Q: The target is a winged helix DNA-binding domain-containing protein from Alphaproteobacteria.

Target sequence: MVSDMTEEQPDRIIHQPVRTRIMAALFPLDPGAMLEFRDLKILTGASDGNLGGHITALEKARYIEVIKDFKAKRPRTRLMLSAEGRKAFDAYRTFLRALLDDGG

Starting nanobody, numbered sequentially: QVQLVESGGGLVQAGGSLRLSCAASGSVAGIDMMGWYRQAPGKERELVAAIDFTKGKLYYADSVKGRFTISRDNAKNTVYLQMNSLKPEDTAVYYCAASRPFSDDLYWGQGTQVTVSS

A model of the two together, with the target as the first chain:
């Protein structure tokens, strides 16, 4: 029986520098906790357009939820890690650890 | 490079109605929300109503719920504010605002005066 662990590939949605940083920022937060888009711009150093494109990709994959509302009478965009996204990132972390430990 | 032009302001007696319009032009691709703010003399600018173009969600300030209705032209890039049962407290300059996805910044119009006499 062929081992799935030796033929696994990293999650193609997550395996991108900016998207990995987004997921890594959300993962240690409590369930339901959110980050604002402006804070992610600071953490990633990405431009508005570039960051927005990566957020859209993660949202389309259902790994994050994007909430737009108002704070202090101006629009606010926040991100939350979904249950599906948490599971996917946990698998992604496990894949990377195995790769690096085996002589990665 | 987004231009917002308000119209429909004026003087009206308390209990009356006005309809504001805001047309967006220029680099309008990607605008995902439009709405109305107002600023009364000596007060800070406050949100009145907004419409999220992506999900269709409507937002209203508590002070205008049930009296004001925001709507969007089917041709898009134009929003309306129907203001009914107007009160002197609604007197303000009304500003159209627009935003793009994943941006905290707003584009602003020049404003239109609404004056409600008692």
């Amino acid at each position: 029986m062929v081992s799935d662990m030796t033929e696994e590939q990293p999650d193609r949605i997550i395996h991108q520098p900016v998207r990995t940083r987004i997921m890594a920022a959300l993962f240690p937060l409590d369930p339901g906790a959110m980050l604002e888009f402006r804070d992610l711009k600071i953490l990633t150093g990405a431009s508005d357009g570039n960051l927005g494109g990566h957020i859209t990709a993660l949202e389309k994959a259902r790994y994050i939820e994007v909430i737009k509302d108002f704070k202090a009478k101006r629009p606010r965009t926040r991100l939350m890690l979904s249950a599906e996204g948490r599971k996917a990132f946990d698998a992604y972390r496990t894949f990377l650890r195995a790769l690096l430990d085996d002589g990665g | 490079q987004v231009q917002l032009v308000e119209s429909g302001g004026g003087l009206v007696q308390a209990g009356g109605s006005l309809r504001l319009s805001c047309a967006a032009s220029g680099s309008v691709a990607g605008i995902d929300m439009m709405g109305w703010y107002r600023q009364a003399p000596g007060k800070e600018r406050e949100l009145v109503a907004a419409i999220d173009f992506t999900k269709g969600k409507l937002y209203y300030a508590d002070s205008v719920k049930g009296r004001f209705t925001i709507s969007r032209d089917n041709a898009k890039n134009t929003v309306y504010l129907q203001m009914n049962s107007l009160k002197p407290e609604d007197t303000a300059v009304y500003y159209c605002a627009a935003s793009r996805p994943f941006s905290d910044d707003l584009y602003w119009g020049q404003g239109t005066q609404v004056t409600v006499s008692s």

All structures and binding effects discussed here are computed rather than measured.

In the binder, M33 lies against target K68 and F70, D104 forms a salt bridge with target R38, and L106 rests on target P75. How does M33F/D104Y/L106D alter the interaction?

A: The predicted interaction is diminished, and no reliable pose emerges. Losing a charge pair or putting a charge beside proline could each contribute.

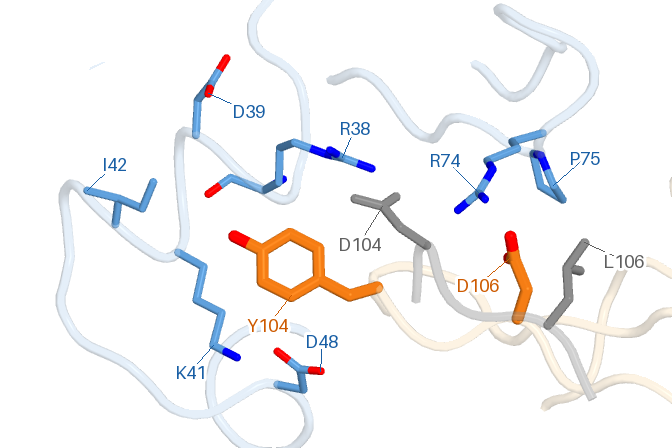
D104Y and L106D near target R38, R74 and P75, with old side chains gray, new ones orange and target residues blue. The close-ups each come from a single predicted structure, whose polar contacts are dashed; the text follows the consensus of the predictions, so the two can differ.

Q: Binder Y59 touches target F70 and hydrogen-bonds to K68's backbone, while binder F102 sits against target F37, G52, I55 and T77. Does Y59E/F102Y make binding less effective?

A: No, it is predicted to be about equally effective, so the starting design stays. Binder Y102 keeps those contacts and hydrogen-bonds to target T56, while binder E59 only grazes the target. A gain may offset a loss.

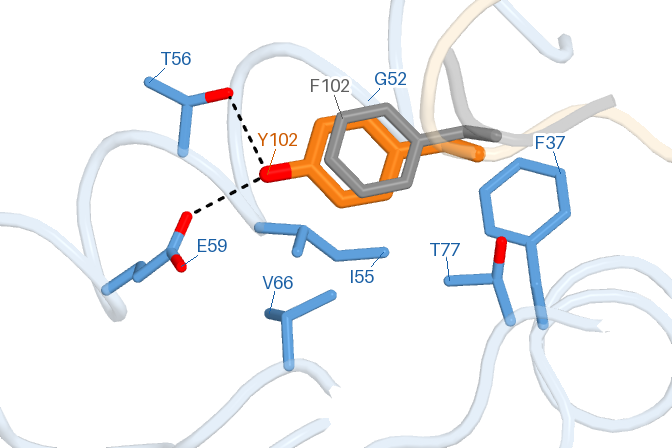
F102Y among target F37, G52, I55, T56 and T77.

Q: Binder D32 forms a salt bridge with target K68. What consequence does D32E/F102R have, replacing it and the ring at 102?

A: Predicted binding becomes weaker, with no trustworthy pose. Glutamate keeps the charge, so the likelier problem is arginine in a largely nonpolar patch.

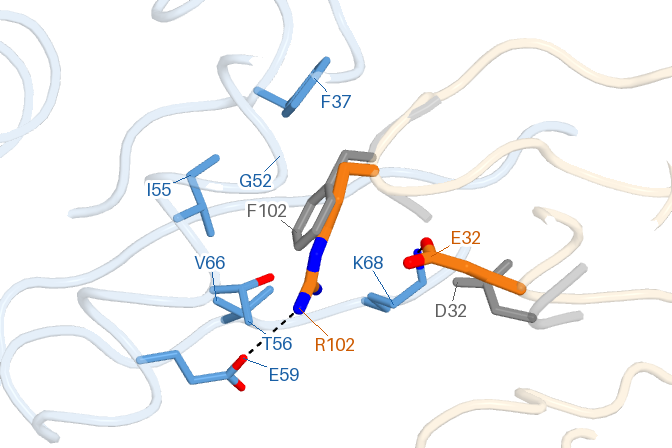
F102R and D32E with target F37, I55 and K68.

Q: In which direction does F102G/L106Y push binding, changing that ring and the leucine on target P75?

A: Downward in the prediction, and the binder's placement is uncertain. Glycine has no side chain to cover target F37 and I55, though the bulkier tyrosine may also matter.

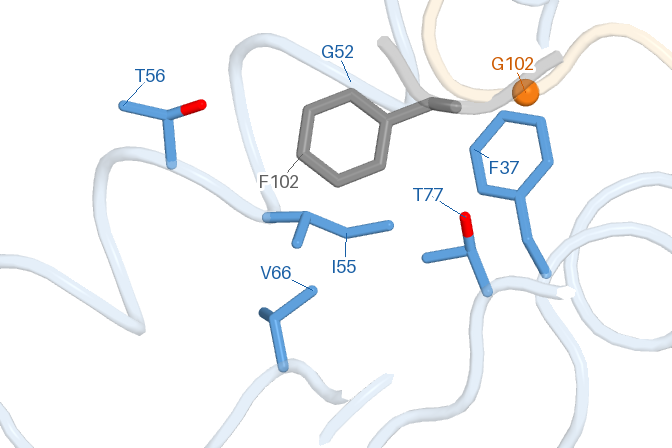
F102G, laid onto the earlier pose, near target F37 and I55.

Q: If we swap in M33I/F102L/L106I, at the contacts with target F70, F37 and P75 respectively, does the binder hold on differently?

A: Yes, it is predicted to lose hold, without a dependable pose. All three remain hydrophobic, which suggests that shape matters too.

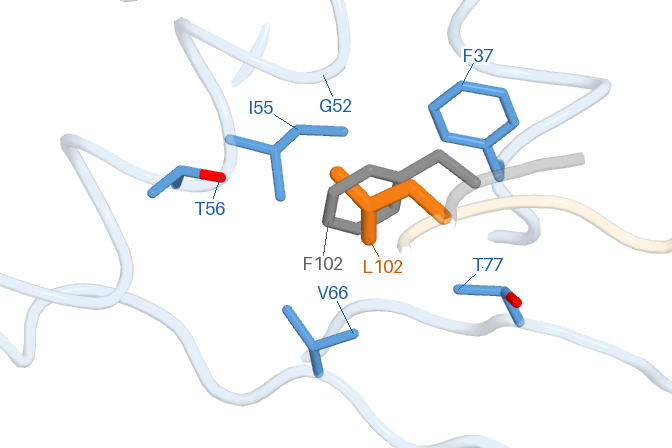
F102L beside target F37, G52, I55 and T77.

Q: How does D104L/L106P, replacing the partners of target R38 and P75, alter the interaction?

A: The modelled interaction is diminished, and the pose is unresolved. The salt bridge becomes impossible and proline may distort CDR3, but the effects cannot be separated.

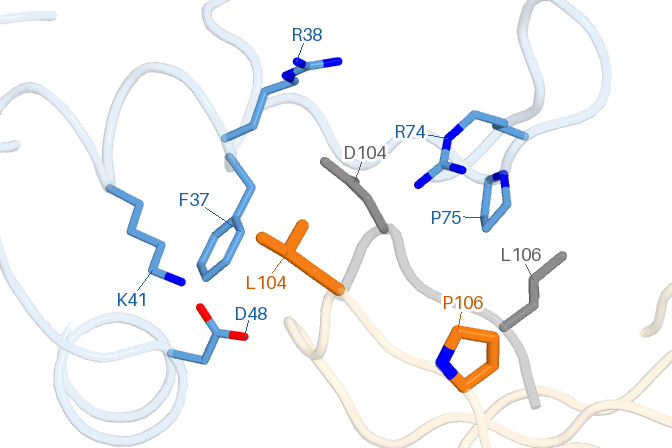
D104L and L106P near target R38, R74 and P75.

Q: Does Y59F/D104P, removing the hydroxyl near target K68 and the charge facing target R38, make the binder less effective?

A: No, it is predicted to be more effective and becomes the running best. Binder F59 lies against target K68, D69 and F70, and binder P104's backbone hydrogen-bonds to target R74. Proline may steady the loop, and the salt bridge appears dispensable.

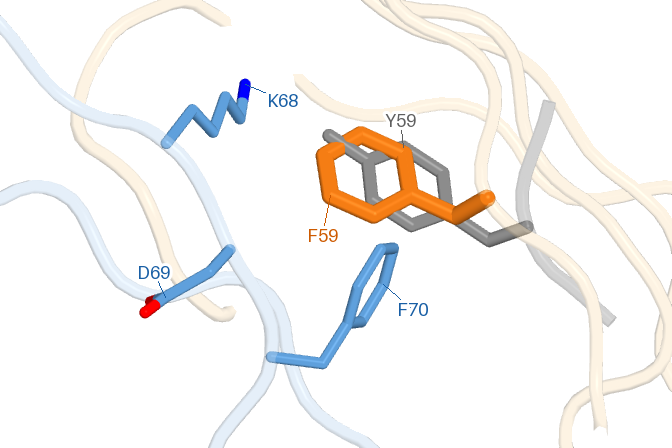
Y59F beside target K68, D69 and F70.

Q: Binder R100 only grazes target K68, and L106 still rests on target P75. What consequence does R100K/L106A have?

A: Predicted binding becomes much weaker, with no reliable pose. Alanine may be too small to maintain the packing, or arginine may support the loop in ways lysine cannot.

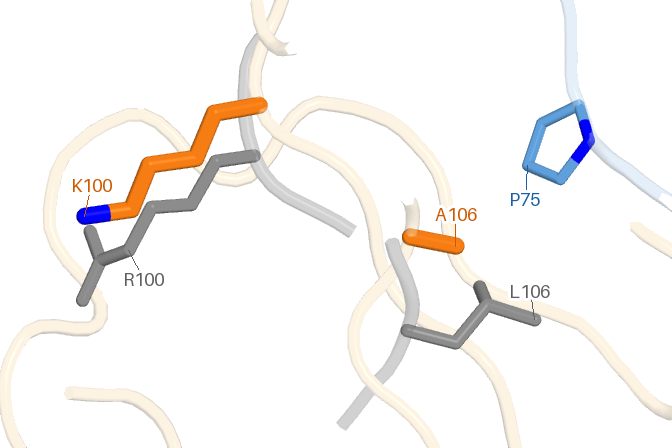
L106A and R100K with target P75.

Q: Binder M33 touches target K68 and F70. Binder K55 pairs with target E59 and hydrogen-bonds to V66's backbone, while binder P101 has no stable contact. In which direction does M33L/K55R/P101Q push binding?

A: Upward in the prediction, giving a new running best. Binder L33 meets target F70 and P75, and Q101 hydrogen-bonds to target T56. Binder R55 keeps the salt bridge and lies against target V66, though near the positive K68. Any of the three could contribute.

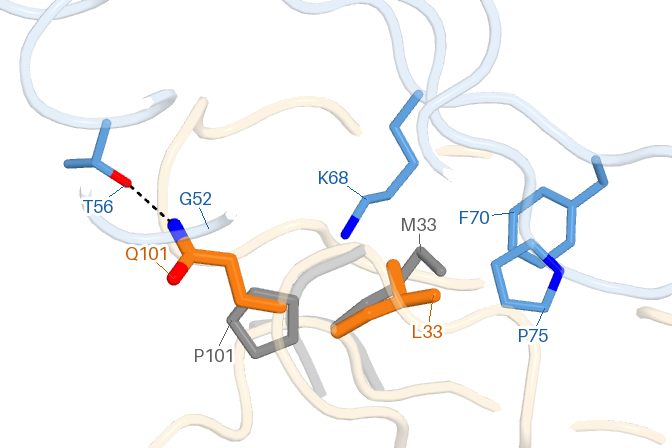
M33L and P101Q near target T56, F70 and P75.

Q: If we swap in Q101N/F102V, shortening target T56's partner and replacing the ring on target F37, does the hold change?

A: Yes, the modelled binder loses hold. Its N101 touches target G52 instead of T56, and V102 contacts target F37, I55, V66 and T77. Binder P104 loses its bond to target R74, and D105 nears the like-charged target D48. The shorter side chains seem to reseat the loop less favorably.

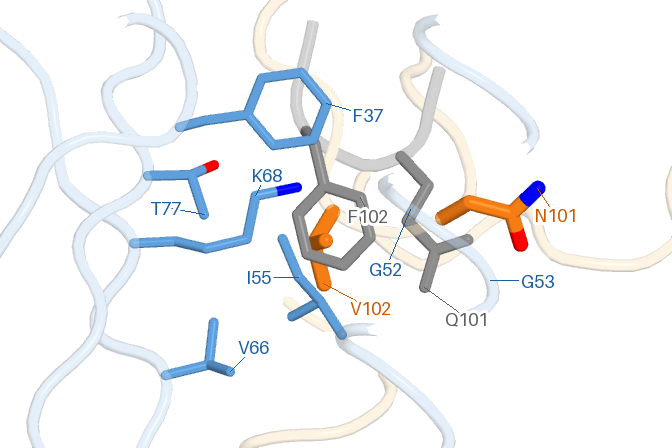
F102V and Q101N near target F37, G52, I55 and T77.

Q: Binder R55 pairs with target E59, while S99 and S103 brush target P75. How does R55A/S99P/S103F alter the interaction?

A: The predicted interaction is greatly diminished, with no credible pose. Alanine cannot form the salt bridge, and the other mutations may disturb CDR3.

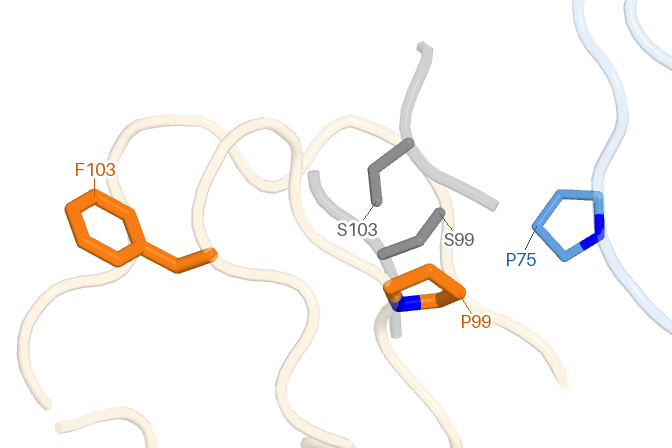
S103F and S99P, laid onto the earlier pose, near target P75.

Q: Binder S103 brushes target P75, and L106 rests on it. Does S103N/L106V make binding less effective?

A: No, it is predicted to be about equally effective and is not kept. Binder N103 remains peripheral, while V106 touches target F70, R74 and P75. Other contacts come and go, apparently balancing out.

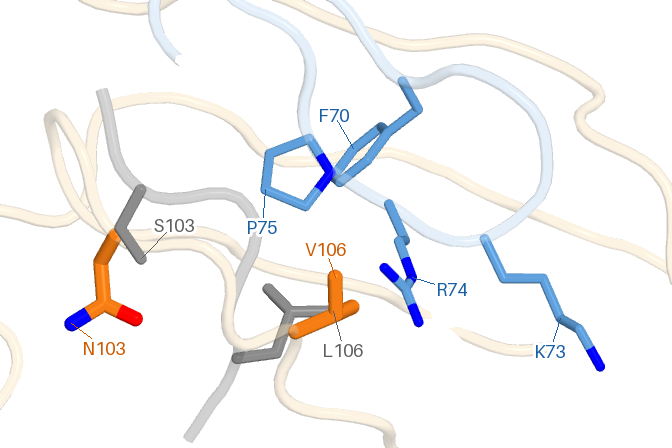
L106V and S103N near target F70, R74 and P75.

Q: Besides R55's salt bridge, the binder has F59 against target K68 and F70, and P104's backbone bonded to target R74. What consequence does R55A/F59Y/P104L have?

A: Predicted binding becomes much weaker, and no clear pose appears. Both variants containing R55A fall sharply, which points toward the salt bridge, although this one also undoes an earlier favorable pair of mutations.

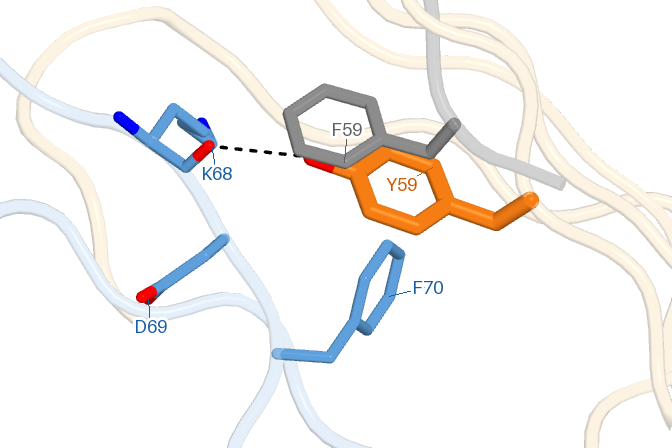
F59Y beside target K68, D69 and F70.

Q: Binder T54 has no stable contact, and L106 touches target P75. In which direction does T54I/L106I push binding?

A: Upward in the prediction, and this becomes the running best. Binder I106 now meets target F70, as do binder Y37 and A97, though Y37 loses a hydrogen bond to target K73's backbone. Enclosing F70 may help, but L106I also appeared in a weaker variant. Contacts reveal no role for binder I54.

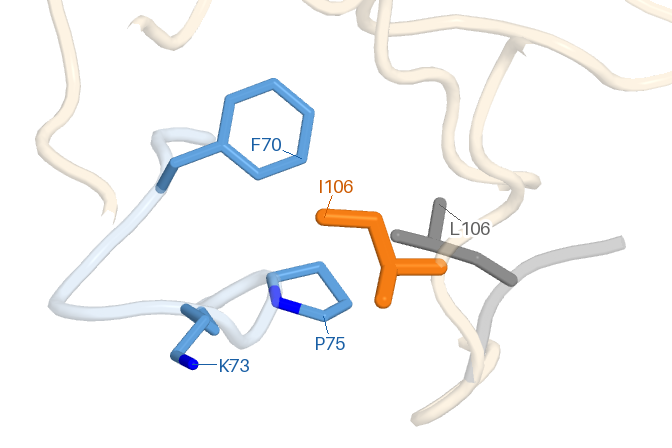
L106I near target F70, K73 and P75.

Q: If we swap in R55E/F102L, changing the partners of target E59 and F37, does the binder hold on differently?

A: Yes, it is predicted to lose much of its hold, with no dependable pose. Glutamate would likely repel target E59, and leucine lacks the ring's broad face.

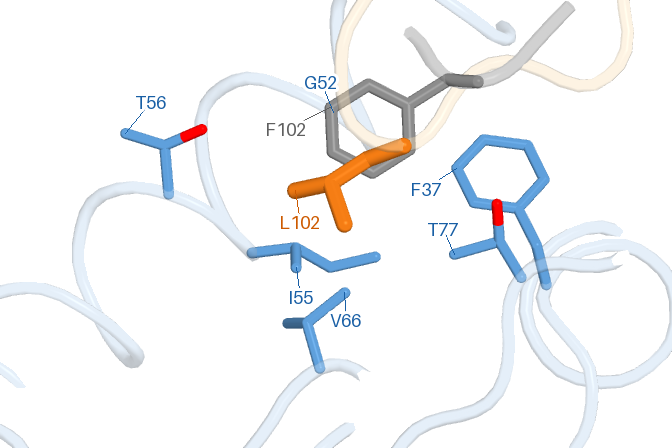
F102L among target F37, G52, I55 and T77.

Q: Binder G35 grazes target F70, R55 pairs with target E59, and R100's backbone now hydrogen-bonds to target K68. How does G35V/R55D/R100E alter the interaction?

A: The modelled interaction is greatly diminished, and placement is uncertain. Again an acid would face target E59, while valine could crowd target F70.

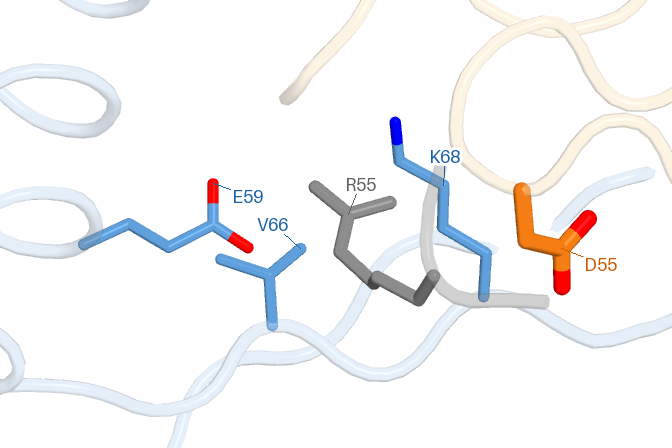
R55D near target E59, V66 and K68.

Q: Binder R100 has that backbone bond, and D105 only brushes target P75. Does R100S/D105S make binding less effective?

A: Yes, it is predicted to be far less effective, without a reliable pose. The contacts do not explain this, although both side chains might help shape CDR3.

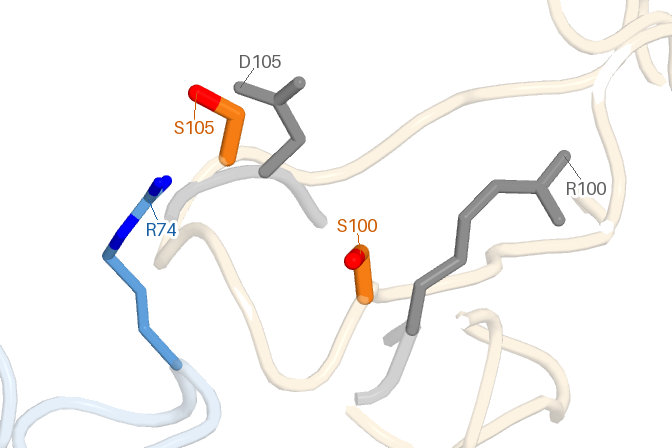
R100S and D105S with target R74.

Q: Neither binder G30 nor F59 has a stable target contact in the running best. What consequence does G30N/F59R have?

A: Predicted binding becomes stronger, making this the running best. Binder R59 forms a salt bridge with target D69, despite the positive target R78 nearby. That pairing is a plausible reason, since binder N30 makes no lasting contact, but it is not tested alone.

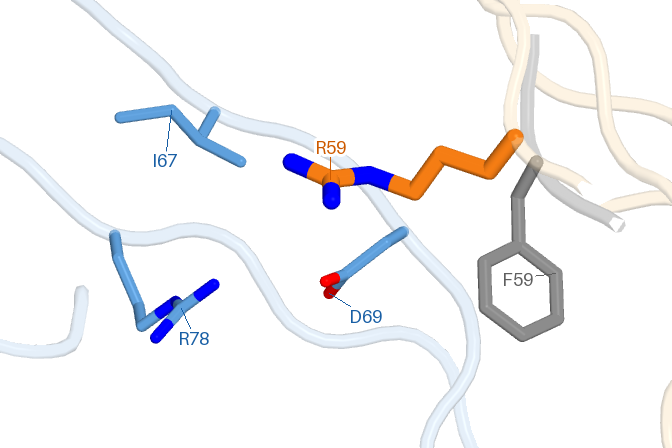
F59R near target I67, D69 and R78.

Q: Binder L33 lies against target K68, D69 and F70, A98 grazes target F70, and Q101 now only brushes target T56 and K68. In which direction does L33T/A98K/Q101D push binding?

A: Sharply downward in the prediction. Binder T33 keeps target K68 and F70 but loses D69, K98 still only grazes F70, and binder D101's backbone bonds to K68. These modest shifts hardly explain the drop; the new charges may unsettle CDR3.

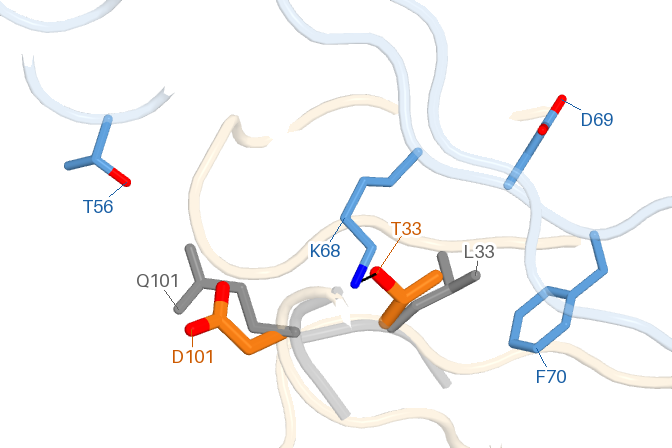
L33T and Q101D near target T56, K68, D69 and F70.

Q: Which design is best overall?

A: The one carrying G30N/M33L/T54I/K55R/Y59R/P101Q/D104P/L106I relative to the start. Its predicted binding is far better, with moderate confidence in the interface.

Final sequence: QVQLVESGGGLVQAGGSLRLSCAASGSVANIDLMGWYRQAPGKERELVAAIDFIRGKLRYADSVKGRFTISRDNAKNTVYLQMNSLKPEDTAVYYCAASRQFSPDIYWGQGTQVTVSS

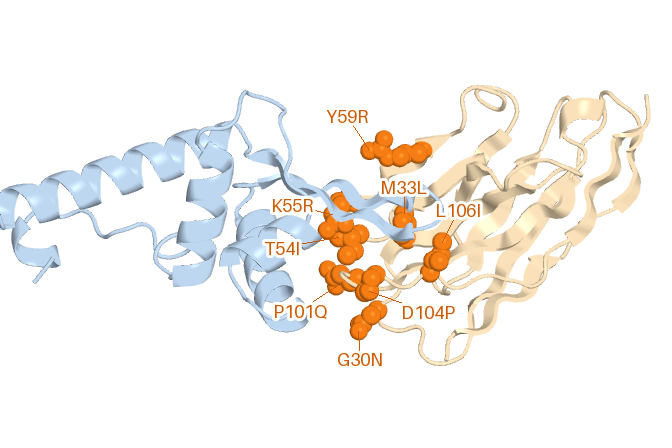
The final complex, with the target pale blue, the binder pale orange and changed side chains as orange spheres.

Q: What does this target want from a binder?

A: The predictions favor covering two nonpolar areas. Target F37, G52, I55 and T77 suit an aromatic ring at binder 102, with tyrosine apparently tolerated. Target F70 suits a largely hydrophobic surround of binder L33, Y37, L47, A50, A97 and I106.

Around these, they favor complementary charges: binder D32 for target K68, R55 for target E59, and R59 for target D69. They also favor keeping binder R100 and P104, perhaps for loop shape.

They disfavor variants that remove or reverse the positive charge at binder 55, lose the ring at 102, or put alanine, proline, aspartate or tyrosine at 106. Every variant combines mutations, so these individual preferences remain inferences.